# Mutating a minibinder against a fasciclin-like arabinogalactan protein

The binder covered a mixed surface on the fasciclin-like arabinogalactan protein of Wolffia australiana: a lysine-rich stretch, some exposed strand, and a hydrophobic patch formed by helices and loops. Helix 1 of the 66-residue minibinder faced the lysines, while helix 3 ran from the strands to the patch.

Target sequence: MASSRIYALLALLLLAEAAALHAKTTPNLVSILTRRKKYGTLLKLLKTTNLVTAVEDQLKNNPDGITLFAPTDAAFGKLPPGALANLTLAQATYILQLHALPEFYSFGNLRKVKKPIETFAEGSSLKVTLSRKKVFISSGPVTTPLKKSLYKKFPLSLFTIGDVLIPNVK

Starting binder: QEMSAEDLEDAAEDAEDDIVAAAVAGGNLALLMLLFEDEPEEIAQQRIRQYMNQREYWSRWVNGEQ

The predicted pose of the binder on its target:
């Protein structure tokens, strides 16, 4: 049988391999959204809030990965006129954080969720409901079906949605 | 321009979202009910309610953080 030194060396080698794999598979969120041409409003908000950096840090430094729900420009168009123009930076940051889960969820993973999932928006969770062929996510005031997956390779899961999530406060 | 079947489905999804947005802007309950008729009744009712009350929900959140 192997000695404790051999097991410790194997554990260090496995940790080094895991770290190298994470670096090799870090996806570029801005490139993915830019190619699709339907996420201009989201990209502007991500850049204005500097949340692109936070997403990249999560992808590089956290083995849990990240799940993002990307509203289309049409989804933002459903909001009241002038809705985004009056947001403070803190409000814009919070809204975007509501669209991000601190770990990787595939479509299949989400179909099995039983309890609300905490988001990066402190105090806000998303409820997952499975109905026939569709997965619905809910922030409370907003329930929307998941649309297509834009990216589905660990550590990033990126889904499109047709509605902007709104926090359930006050 | 030549469009693939996938491009046509994407364009149809975008058009449907635009129609929903127009129905919301006009407060057109009948159109919203038609657009969501294929969803389970409980979910369709919830989504119609969210669209009919969207301005109030947004305002409560924005002003409540003040």

All structures and outcomes here were computed, with the modelled interface as the basis for judging each mutant, and none was measured. Each mutant was built on and compared with the reference, meaning the best design up to that point.

## p.Tyr57Ile

Tyr57, on binder helix 3, rested against target Pro141. The prediction flagged p.Tyr57Ile as a possible affinity gain, and it entered the reference. Ile57 kept Pro141 and also reached target Ile166, as did binder Trp61, although binder Gln54 lost a hydrogen bond to the target's Lys78 backbone. A compact, branched side chain probably fitted these nonpolar loop residues better than the ring had.

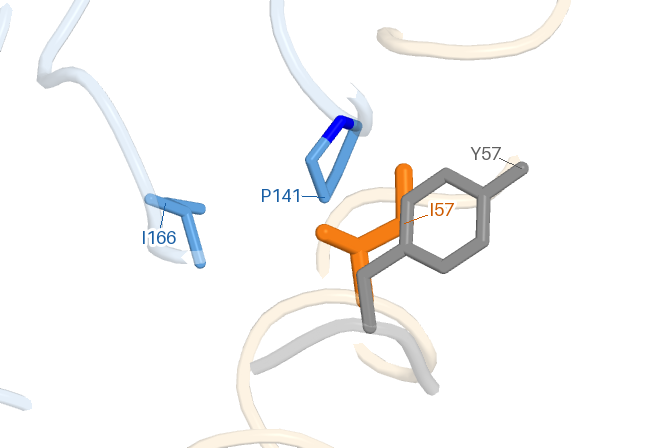
The p.Tyr57Ile site with target Pro141 and Ile166, showing the old side chain in gray, the new one in orange and target residues in blue. These views use one predicted model apiece and draw its polar contacts as dashes; some don't hold up in repeat predictions, and the text doesn't count them.

## p.Asp10Gln and p.Arg55Ile

Asp10 on helix 1 formed a salt bridge with target Lys148, and Arg55 on helix 3 lay against target Pro80. Calculations indicated that the pair was neutral toward complex formation, so the reference stayed. Gln10 still touched Lys148 and hydrogen-bonded to target Arg36, while Ile55 kept Pro80. New hydrogen bonding may have offset the lost charge pair.

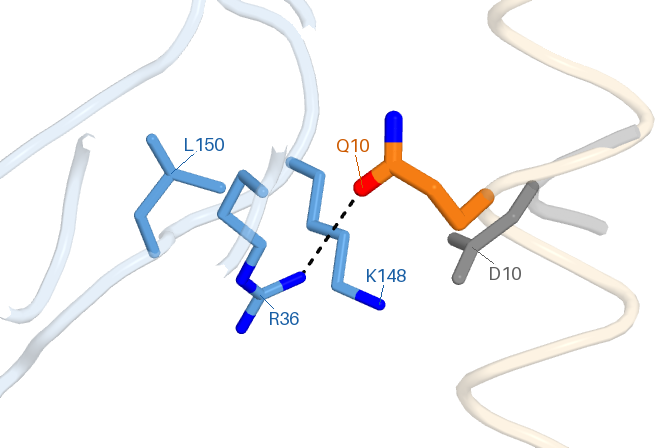
The p.Asp10Gln site with target Arg36, Lys148 and Leu150.

## p.Asp14Tyr and p.Arg55Lys

Asp14 on helix 1 paired with target Lys38, and Arg55 touched Pro80. Relative to the reference, this mutant was predicted to be neutral for binding and was not kept. Tyr14 lay against target Lys38 and Thr72 and hydrogen-bonded to the Arg36 backbone, plausibly compensating for the salt bridge. Lys55 preserved the proline contact.

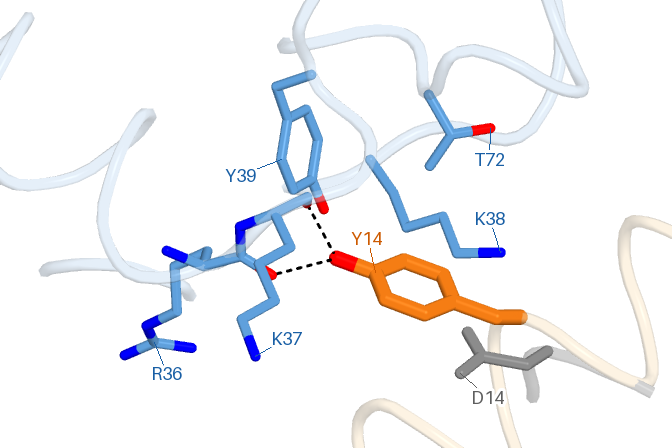
The p.Asp14Tyr site with target Arg36, Lys37, Lys38, Tyr39 and Thr72.

## p.Asp10Asn and p.Gln46Arg

These mutations replaced Asp10, the partner of target Lys148, and Gln46 on helix 3, which hydrogen-bonded to target Thr143. No net effect on modelled binding followed, and neither was retained. Asn10 hydrogen-bonded to Lys148, whereas Arg46 only grazed Thr143. Neither original interaction seemed indispensable.

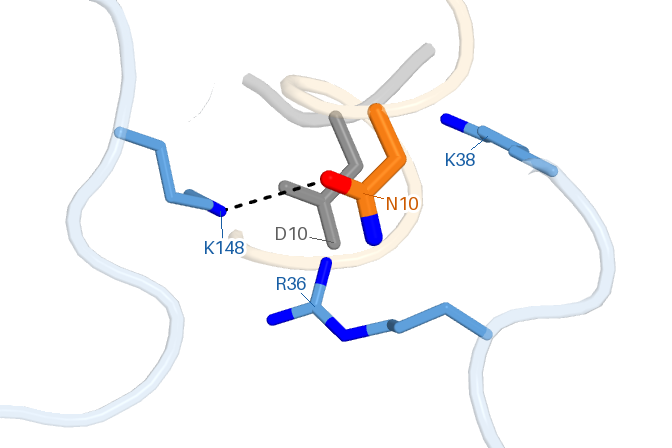
The p.Asp10Asn site with target Arg36, Lys38 and Lys148.

## p.Gln54Ala and p.Glu65Tyr

Gln54 on helix 3 only brushed target Lys78, Leu79, Pro80 and Ile166, while Glu65, in the binder's tail, had no lasting contact. The variant kept its predicted affinity, leaving the reference unchanged. Ala54 remained marginal, and Tyr65 settled against target Ala90, Gln91 and Tyr94. That extra contact may have been worth little on a flexible tail, or been offset by trimming position 54.

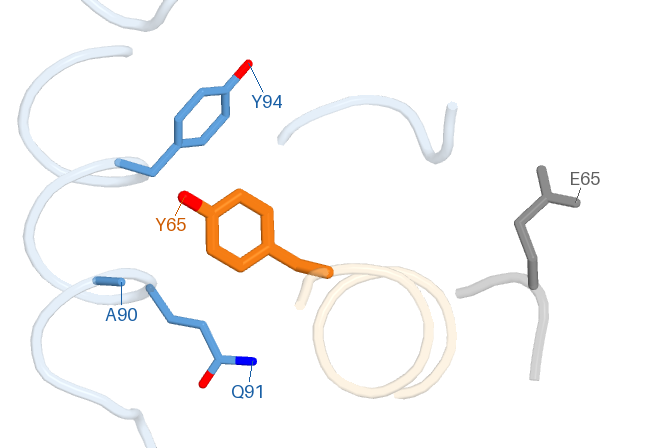
The p.Glu65Tyr site with target Ala90, Gln91 and Tyr94, with the old binder overlaid on the new pose.

## p.Ala21Arg and p.Gln54Tyr

Ala21 on helix 1 touched target Lys78, which Gln54 approached loosely. The prediction flagged the pair as probably making no difference to affinity, and it was set aside. Arg21 contacted target Gly77 and Lys78. Tyr54 met Lys78, Leu79, Val142 and Ile166 and hydrogen-bonded to the Val164 backbone, but binder Arg47 lost its bond to the target's Thr143 backbone. That loss, or a positive charge beside Lys78, may have cancelled the added packing.

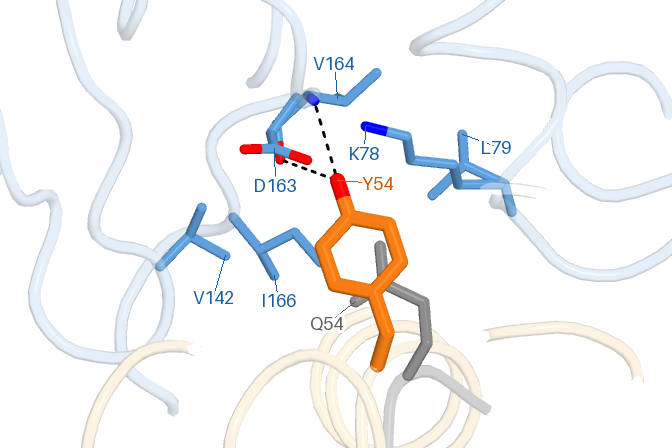
The p.Gln54Tyr site with target Lys78, Leu79, Val142, Asp163, Val164 and Ile166.

## p.Gln54Leu and p.Trp61Met

Alongside the loosely engaged Gln54, this mutant changed Trp61 on helix 3, which covered target Leu87, Gln91, Ile95, Ile166 and Pro167. Complex formation was calculated to be about as favorable as before, so the reference stood. Leu54 leaned on Lys78. Met61 gave up Leu87 and Gln91 but kept the rest and added Val169, suggesting that a flexible hydrophobic chain could do much of the ring's job.

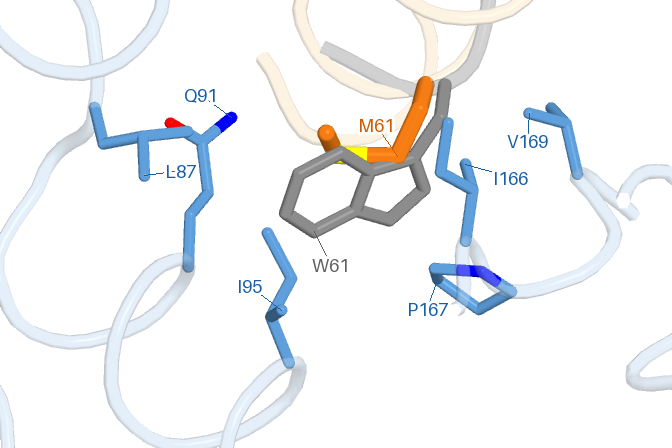
The p.Trp61Met site with target Leu87, Gln91, Ile95, Ile166, Pro167 and Val169.

## p.Glu6Trp

Glu6, early in helix 1, just skimmed target Lys148. Tryptophan here was predicted to be neutral for binding and was not adopted. It found no stable partner, probably because the position lay too far out for bulk to help.

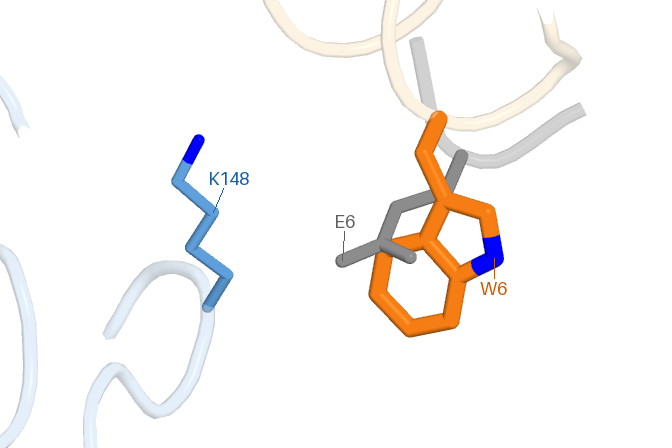
The p.Glu6Trp site with target Lys148.

## p.Ile43Val and p.Tyr51Arg

On helix 3, Ile43 sat against target Phe136, and Tyr51 both touched and hydrogen-bonded to target Asp163. What followed was an impairment of predicted binding, and the mutant was dropped.

Val43 still met Phe136, but Arg51 left Asp163 and lay against the like-charged Lys78. On helix 1, Val20 and Ala21 lost Lys78, and Asp17 lost its salt bridge to target Lys147, which binder Glu13 picked up. Repulsion and the missing hydrogen bond were plausible causes, though neither mutation was tested alone.

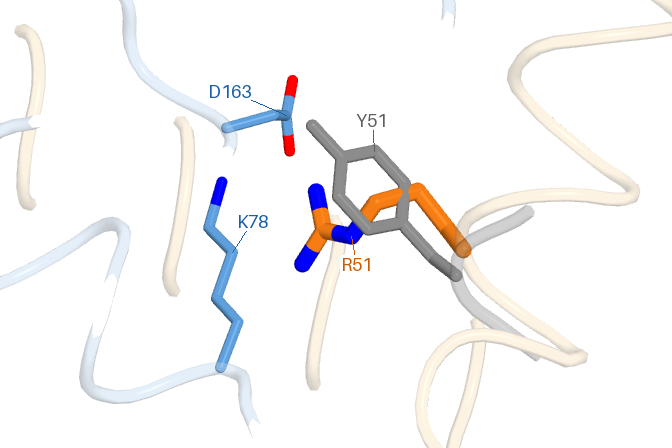
The p.Tyr51Arg site with target Lys78 and Asp163.

## p.Glu6Asp and p.Glu39Leu

Glu6 lay at the fringe near target Lys148, and Glu39, in the loop before helix 3, rested on target Phe136. The variant held its computed affinity and did not replace the reference. Asp6 had no persistent contact, and Leu39 hardly reached Phe136. A hydrophobic residue near a ring apparently offered little without a close fit.

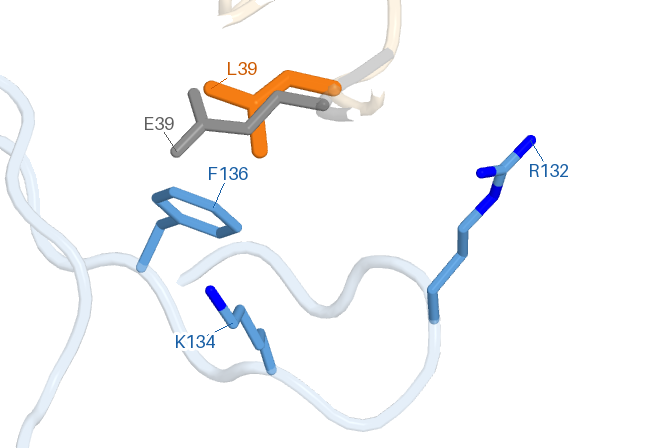
The p.Glu39Leu site with target Arg132, Lys134 and Phe136.

## p.Asp10Glu and p.Arg55Ser

Asp10 was paired with target Lys148, and Arg55 covered Pro80. The prediction flagged no real change in affinity, so neither mutation was kept. Glu10 formed salt bridges with target Arg36 and Lys38 while still touching Lys148, and Ser55 largely let go of Pro80. The effects could have cancelled, or both could have been small.

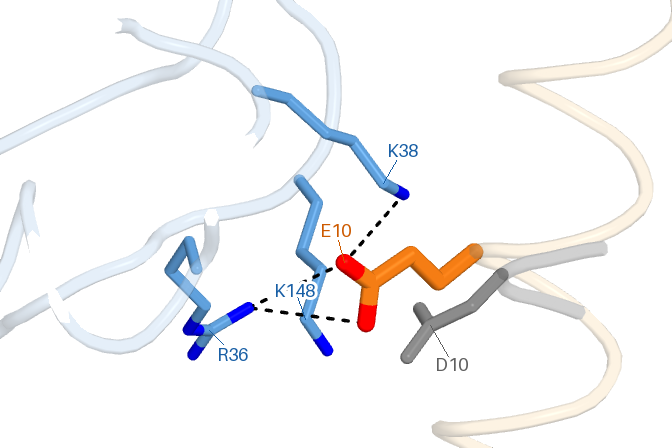
The p.Asp10Glu site with target Arg36, Lys38 and Lys148.

## p.Glu6Gln and p.Glu16Val

On helix 1, Glu6 and Glu16 made only glancing contact with target Lys148 and Lys147, respectively. Calculations indicated that removing both charges was neutral toward complex formation, and the reference remained. Gln6 stayed at the margin and Val16 had no regular partner. These acids were probably too peripheral to matter much.

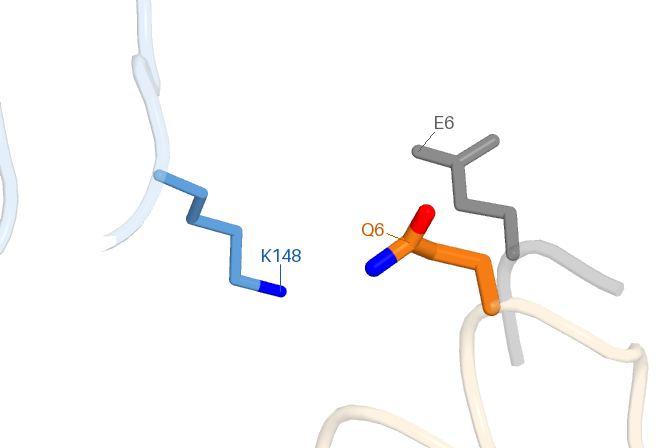
The p.Glu6Gln site with target Lys148.

## p.Ala21Ile and p.Gln54Met

Ala21 touched target Lys78, and Gln54 sat loosely by Lys78, Leu79, Pro80 and Ile166. The pair was predicted to be beneficial for binding and became part of the reference.

Ile21 contacted Gly77 and Lys78, Met54 nestled against Leu79 and Ile166, and binder Asp17 gained packing and a salt bridge with Lys78. Uncharged bulk likely suited the lysine's hydrocarbon stem, and methionine the nonpolar recess nearby. Credit could not be divided, and since the earlier Tyr54 and Leu54 mutants were neutral, hydrophobicity at 54 was no guarantee.

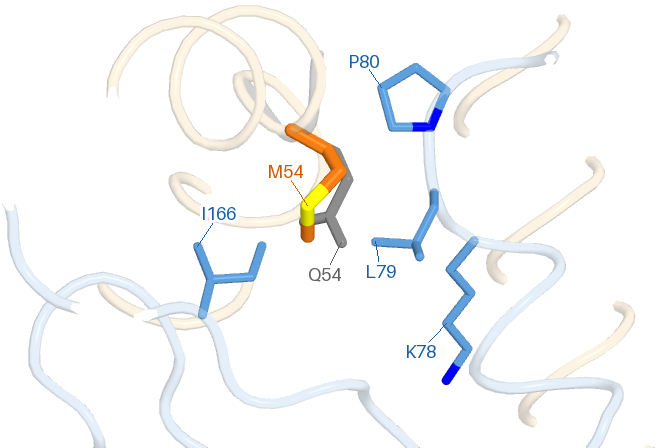
The p.Gln54Met site with target Lys78, Leu79, Pro80 and Ile166.

## p.Asp10Glu and p.Val24Met

Asp10 bridged to target Lys148, while Val24, farther along helix 1, had no consistent target contact. Modelled binding was enhanced, and both mutations joined the reference. Glu10 paired with Lys38 as well as Lys148, and Met24 reached Lys78. Longer side chains probably closed gaps at both sites. Glu10 had appeared in a neutral mutant before, but with another partner mutation and background, so neither change could take sole credit.

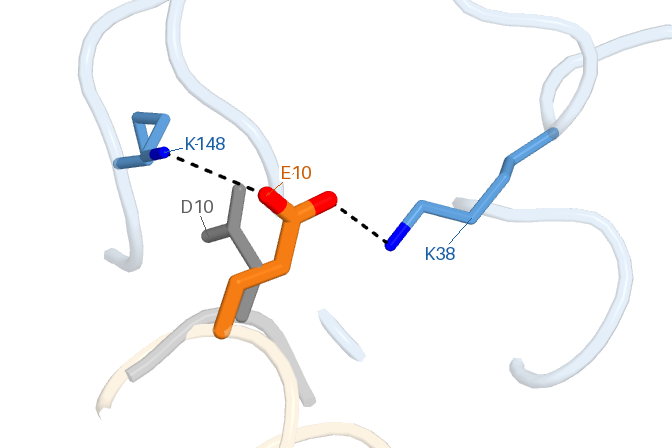
The p.Asp10Glu site with target Lys38 and Lys148.

## p.Glu41Pro

Glu41, at the start of helix 3, made no sustained contact with the target. The proline variant kept its predicted affinity and was not carried forward. Pro41 was likewise out of contact, and a helix's first turn generally accommodates proline.

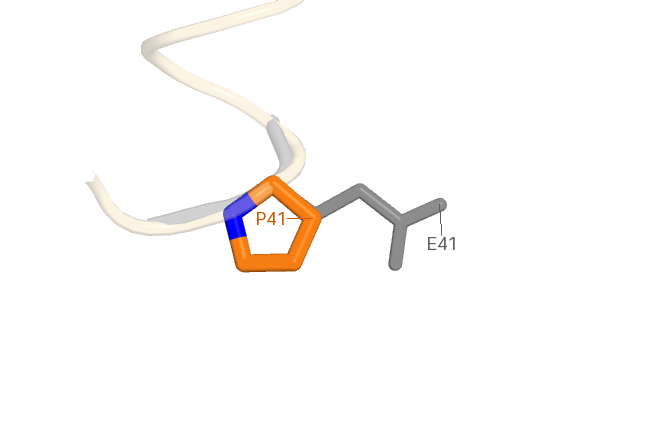
The p.Glu41Pro site, with no target residue near enough to be drawn.

## p.Glu13Asp

Glu13 on helix 1 lay against target Lys147. The prediction flagged p.Glu13Asp as likely to leave affinity unchanged, and the reference stayed. Asp13 preserved both contact and charge, so length seemed unimportant here.

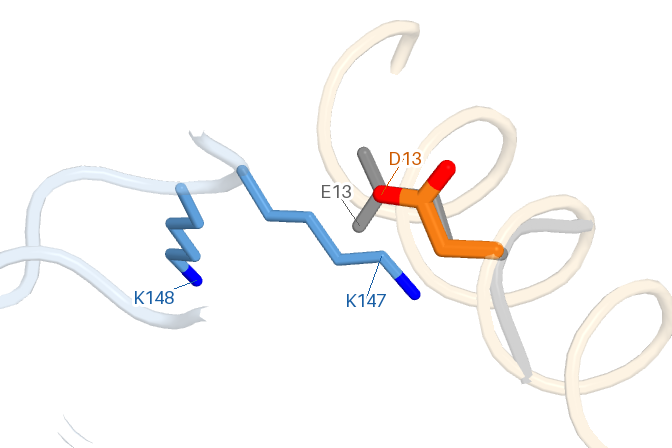
The p.Glu13Asp site with target Lys147 and Lys148.

## What the predictions favored

The best design carried p.Asp10Glu, p.Ala21Ile, p.Val24Met, p.Gln54Met and p.Tyr57Ile. Its predicted binding was far better than that of the starting binder, and its interface was modelled with confidence.

Final binder: QEMSAEDLEEAAEDAEDDIVIAAMAGGNLALLMLLFEDEPEEIAQQRIRQYMNMREIWSRWVNGEQ

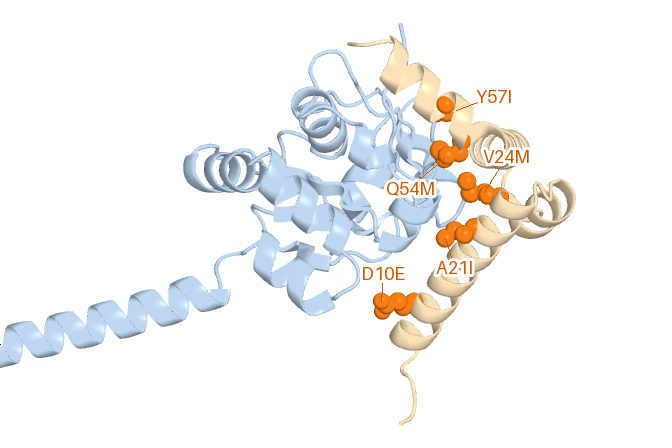
The final complex, with the target in pale blue, the binder in pale orange and side chains that differ from the start as orange spheres.

On helix 1, the predictions favored acids at 10, 14 and 17 facing target Lys38, Lys78, Lys147 and Lys148, although polar replacements at 10 and 14 were tolerated. They also favored nonpolar side chains at 20, 21 and 24 along Lys78.

On helix 3, the favored design placed Met54, Ile57, Trp58 and Trp61 over the hydrophobic patch around target Leu79, Ile95, Pro141 and Ile166. Only Ile57 was shown to help on its own, and Trp58 was never varied. Binder Arg47 and Tyr51 supplied a salt bridge and a hydrogen bond to target Asp163, Gln50 bonded to the Thr143 backbone, and Ile43 met Phe136.

Changes at binder positions 6, 16, 39, 41, 55 and 65 brought no predicted benefit in the mutants tried. The main thing to avoid, judging from paired mutations, appeared to be new positive charge beside target Lys78, especially at the cost of Tyr51's hydrogen bond to Asp163.